Substitutions in a nanobody against ribosomal protein uL11

The target is large ribosomal subunit protein uL11 from Coprothermobacter proteolyticus.

Target sequence: MAKKIAAQFRLLLPAGKATPAPPVGPALGQRGVNIMEFIKRFNAATASMGDVLVPVDVTVFADKSFTFEVRTPPASFLLKKAAKVEKGSGEPNKVTVGKVTRAQVEEIAKQKMKDLNTEDLEAAVRIIEGTARSMGIQVVD

Starting nanobody, numbered sequentially rather than by an antibody scheme: QLQLVESGGGLVQAGGSMRLSCAASRNIEGYYMGWHRQAPGKQRELVAKIEFSITDYADSVKGRFTISRDNTKNTVYLQMNSLKVEDTAVYYCAAFDYSRTRTYWGQGTQVTVSS

All structures and changes in binding described here are computed predictions, not measurements.

Problem 1. If F96Y were adopted in the binder's CDR3, would it be worth keeping?

Solution. No, predicted binding declines sharply. F96 rests against target A45, T46, M49 and V70, a largely nonpolar patch well suited to a phenyl ring. With tyrosine, the binder cannot be placed reliably on the target. The only addition is a hydroxyl, which suggests a close fit with little room for an extra polar group. The starting design remains the template, the best design so far and the basis of the next variant.

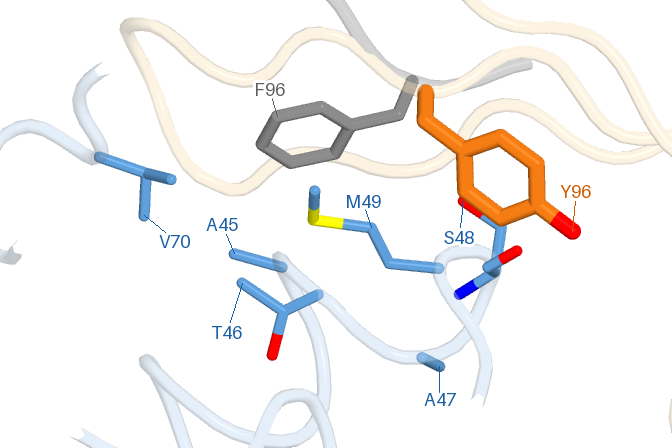
F96Y is laid onto the template's pose, with the old side chain in gray, the new one in orange, and target residues including A45, T46, M49 and V70 in blue. Only one of the repeated predictions is pictured each time, with dashes for its possible hydrogen bonds; the text goes by what most predictions agree on, which may be fewer bonds.

Problem 2. Does Y32Q, in CDR1, make this nanobody a weaker binder in the prediction?

Solution. Not weaker; it is predicted to be stronger, in fact. Y32 lies against target M49 and hydrogen-bonds to its backbone. Q32 still touches M49 but bonds to the backbone of target S48 instead. A slender, flexible amide may meet this loop's backbone more comfortably than a hydroxyl on a rigid ring. Y32Q joins the template.

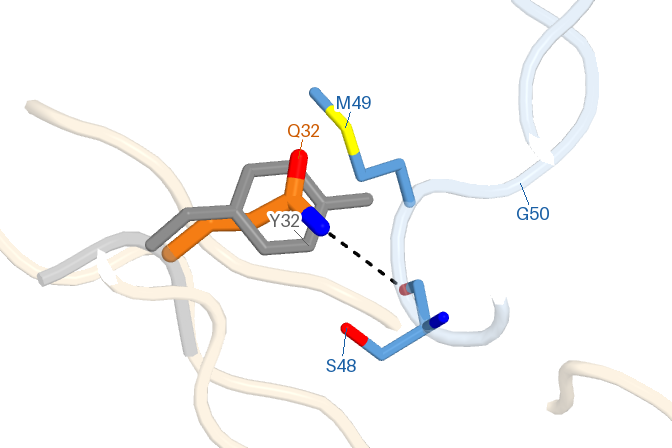
Y32Q is shown beside target S48, M49 and G50.

Problem 3. What is the binding outcome of T103K, in CDR3?

Solution. A large predicted reduction. T103 hydrogen-bonds to the backbone of target A45 through both its backbone and its side chain, and it also touches and hydrogen-bonds to target S48. The lysine variant yields no dependable model of the complex. A long, charged side chain probably cannot reproduce the short-range bonds of the threonine hydroxyl, so T103 stays.

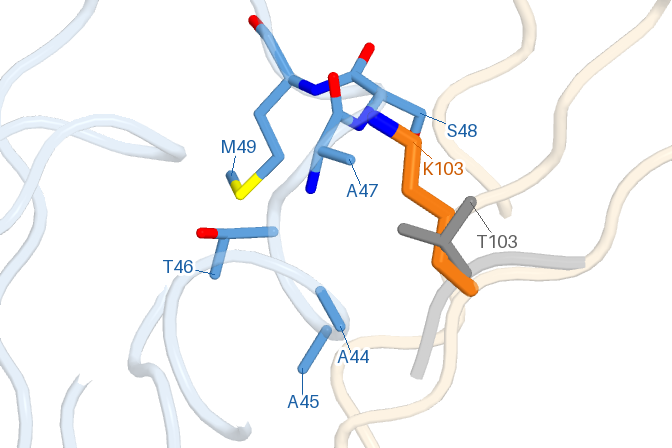
T103K is laid onto the template's pose near target A44 through M49.

Problem 4. Would F52I in CDR2 and F96L in CDR3, adopted together, be worth keeping?

Solution. No, modelled binding falls steeply. In the template, F52 leans on target E107 and Q111, while F96 fills the patch around target M49 and V70. With both rings replaced by smaller, branched side chains, no convincing bound arrangement emerges. Hydrophobic character alone appears insufficient at one or both positions, but the loss cannot be assigned to either substitution. Neither is kept.

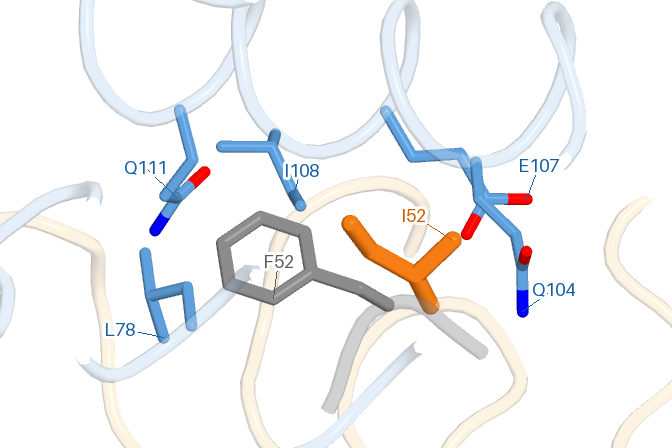
F52I is laid onto the template's pose among target L78, E107, I108 and Q111.

Problem 5. Is the nanobody expected to be a weaker binder with S53H in CDR2?

Solution. Yes, it is predicted to be weaker. S53 hydrogen-bonds to target E107 through its backbone and side chain. H53 preserves both interactions and adds packing against target Q104 and E107, so the contacts do not explain the decline. The larger ring may carry a cost in strain or desolvation. The template keeps serine.

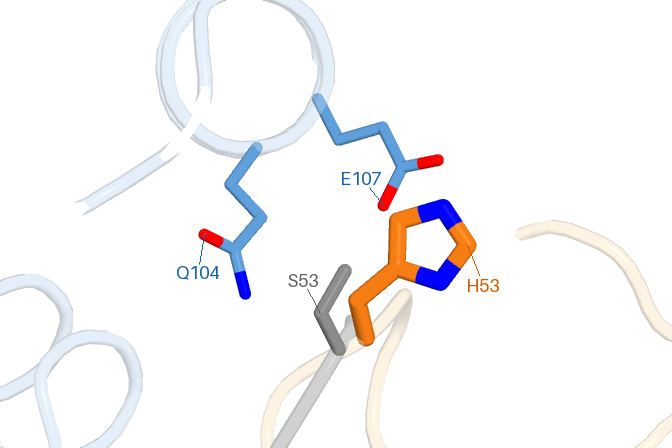
S53H is shown with target Q104 and E107.

Problem 6. What happens to binding with F96M?

Solution. It drops greatly in the prediction. The phenyl ring's contacts with target A45, T46, M49 and V70 give way to a complex too uncertain to interpret. Methionine is nonpolar, but it is flexible and lacks a broad, flat face. Taken with F96Y, this suggests that the patch selects for the particular shape of phenylalanine, which is retained.

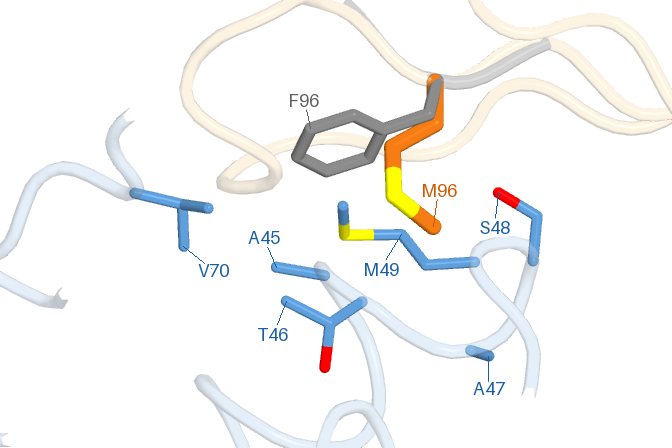
F96M is laid onto the template's pose against target A45, T46, M49 and V70.

Problem 7. If F96I and T101L were both adopted in CDR3, would they be worth keeping?

Solution. No, computed binding declines severely. Besides the packing of F96, the template has T101 lying along target strand residues F68, E69 and V70 and hydrogen-bonding to the V70 backbone. The variant removes a ring and a hydroxyl at once, and its position on the target is unresolved. Either loss could matter, and this pair alone cannot separate them. The template is unchanged.

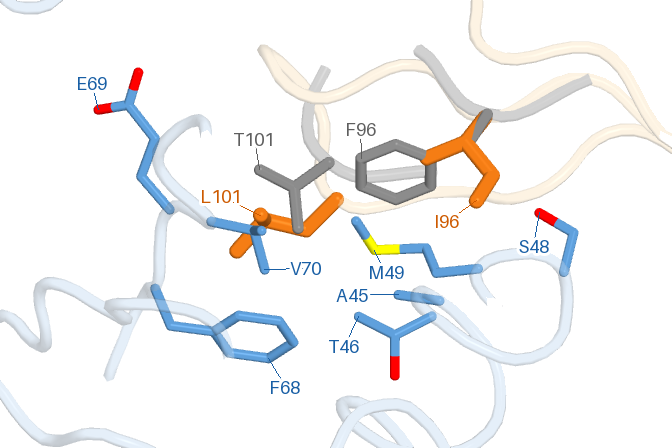
F96I and T101L are laid onto the template's pose near target A45, M49, F68, E69 and V70.

Problem 8. Does Y98G, in CDR3, weaken predicted binding?

Solution. Yes, the variant is predicted to be a far weaker binder. Y98 spreads across target M49, V70, R71, T72 and P73, bridging separate stretches of the chain. Glycine has no side chain to cover that surface, and no trustworthy placement is found. Lost packing and a floppier CDR3 are both plausible causes. Y98 stays.

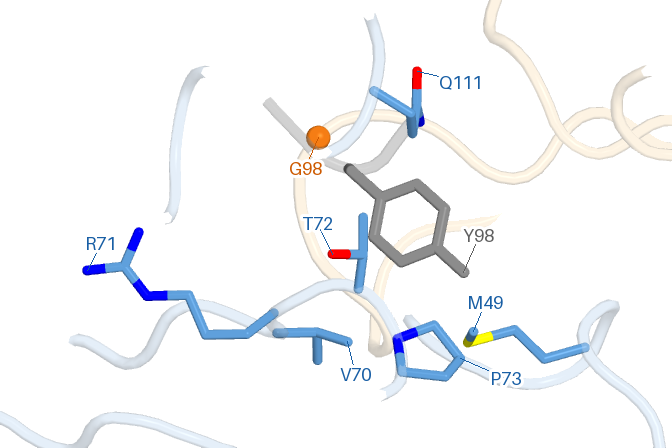
Y98G is laid onto the template's pose by target M49 and V70 through P73.

Problem 9. What is the binding outcome of combining S53H with F96M?

Solution. A large reduction is predicted. The template's S53 bonds to target E107 and its F96 sits against the patch around target M49, but the variant's contacts cannot be read with confidence. Each substitution is unfavorable alone, and F96M by itself gives a similarly large loss. Nothing suggests that they compensate for one another, and both are left out.

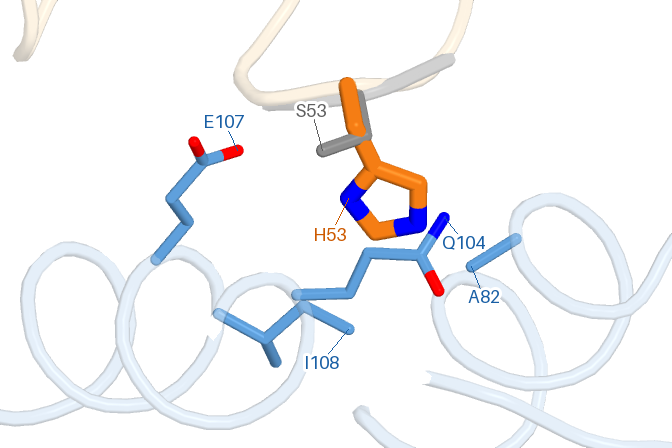
S53H is laid onto the template's pose near target A82, Q104, E107 and I108.

Problem 10. Would T101L be worth keeping on its own?

Solution. No, predicted binding declines heavily. Leucine cannot make the side-chain hydrogen bond from T101 to the backbone of target V70, and it brings more bulk to the strand. The binder again lacks a well-defined placement, which suggests a need for a small, polar side chain here. T101L is set aside. Because it could account for the loss in Problem 7, the effect of F96I alone remains unknown.

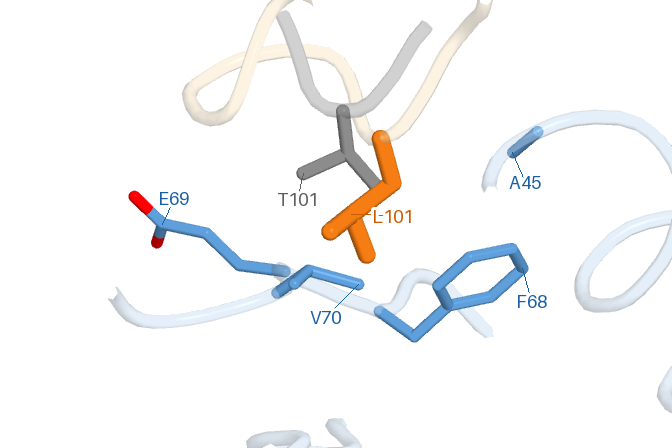
T101L is laid onto the template's pose beside target A45, F68, E69 and V70.

Problem 11. Does Y98F make the modelled nanobody a weaker binder?

Solution. Yes, it is predicted to be weaker, though less drastically than with glycine. F98 keeps the contacts with target M49, V70, R71 and T72, but loses target P73 and picks up target K114. The ring seems to do much of the work, while the hydroxyl may help position it or suit the polar surroundings. Tyrosine is retained.

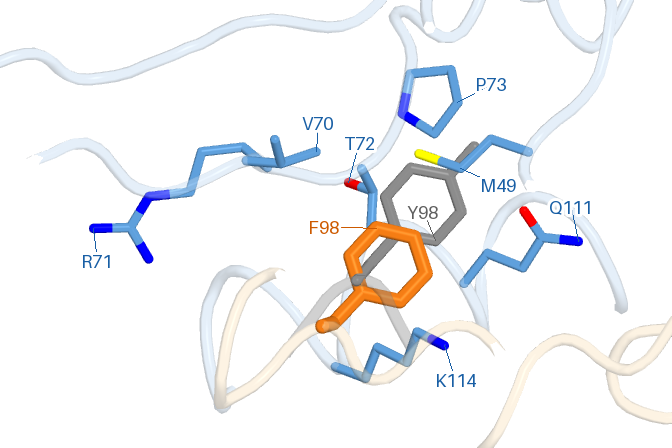
Y98F is shown with target M49, V70 through P73, and K114.

Problem 12. What does E29Y, in CDR1, do to binding?

Solution. It reduces predicted binding. E29 forms a salt bridge with target K110, whereas the uncharged Y29 only grazes that lysine. Elsewhere, binder Q32 loses its hydrogen bond to the target S48 backbone, and binder Y98 loses contact with target P73. The charge pair may therefore help to seat the wider interface. E29 stays.

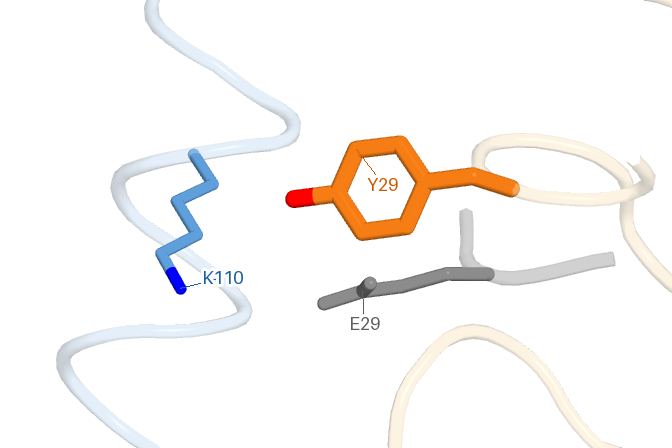
E29Y is shown next to target K110.

Problem 13. If T101S were adopted, would it be worth keeping?

Solution. Yes, predicted binding improves with it. S101 keeps the hydrogen bond to the backbone of target V70 and still touches target E69 and V70, while giving up threonine's contact with target F68. The hydroxyl appears to be the useful part, and removing the methyl group may let it settle more easily against the strand. T101S joins Y32Q in the template.

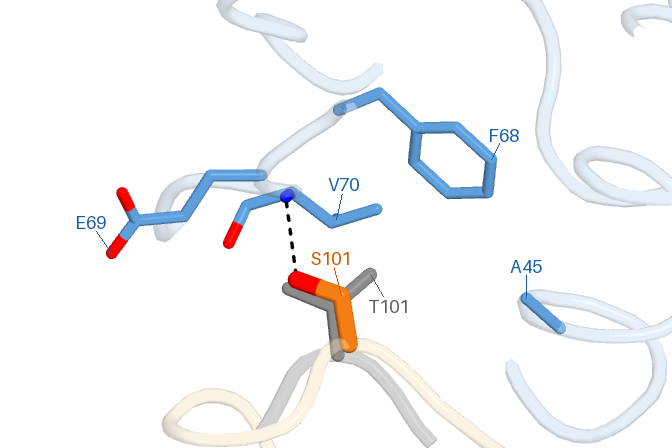
T101S is shown with target A45, F68, E69 and V70.

Problem 14. Do E51F and F52L together, both in CDR2, make for a weaker predicted binder?

Solution. No, computed binding is stronger. E51 touches and hydrogen-bonds to target Q111; F51 gives up that bond but lies against target T72, L78 and Q111. Next door, F52 contacts target E107, K110 and Q111 in the current template, and L52 exchanges K110 for target I108. Binder Q32 also gains a hydrogen bond to the target M49 backbone, and binder I54 gains contact with target L78. Better coverage of nonpolar helix residues is a likely explanation, although neither substitution can be credited separately. Both enter the template.

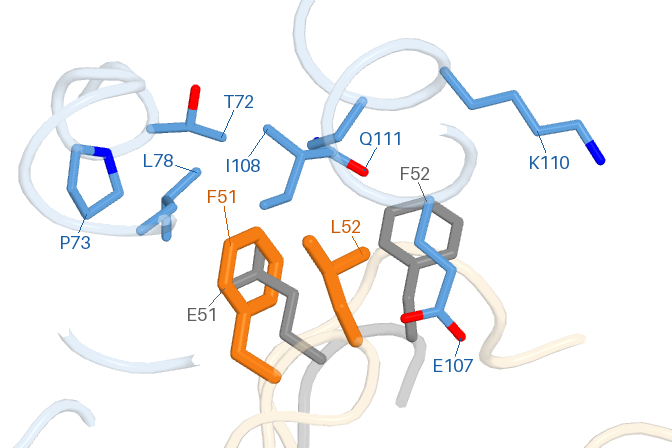
E51F and F52L are shown among target T72, L78, E107, I108, K110 and Q111.

Problem 15. What is the binding outcome of S101Y?

Solution. A large predicted reduction. In the current template, S101 touches target V70 and hydrogen-bonds to its backbone. Y101 touches target E69 and V70, but its hydrogen bond goes to E69 instead. Considered alongside threonine, leucine and serine, this suggests that the hydroxyl must sit on a short side chain to reach the strand's backbone. S101 stays.

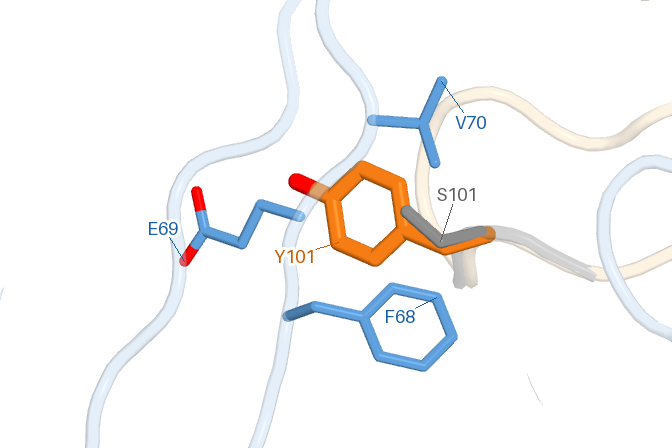
S101Y is shown beside target F68, E69 and V70.

The best design overall carries Y32Q, E51F, F52L and T101S. It is predicted to bind far better than the start, and its interface is modelled with confidence.

Final sequence: QLQLVESGGGLVQAGGSMRLSCAASRNIEGYQMGWHRQAPGKQRELVAKIFLSITDYADSVKGRFTISRDNTKNTVYLQMNSLKVEDTAVYYCAAFDYSRSRTYWGQGTQVTVSS

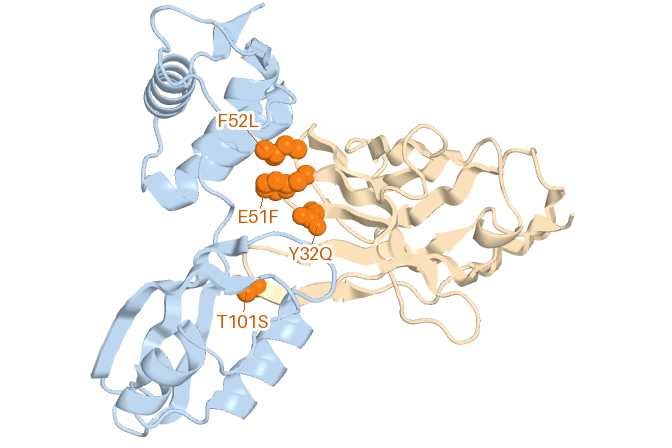
The whole final complex is shown with the target in pale blue, the binder in pale orange, and the side chains that differ from the start as orange spheres.

Against this target, the predictions favor aromatic CDR3 residues around target M49 and V70, with phenylalanine at binder position 96 and tyrosine at 98. Beside them, they favor short hydroxyl side chains that reach the target's backbone: serine at 101 for target V70, and threonine at 103 for target A45 and S48. Binder Q32, H36 and K49 add hydrogen bonds to the backbone of the target's S48 and M49 loop.

On the target's helices, the preferred design places nonpolar F51, L52 and I54 over target L78 and I108, and keeps a small serine at 53 for target E107. Acidic binder residues E29 and D56 pair with target K110 and K81, respectively, although positions 36, 49, 54 and 56 are not varied here. The predictions argue against replacing F96 even with similar residues, trimming Y98, removing the charge at 29, or putting bulky side chains at 53, 101 or 103.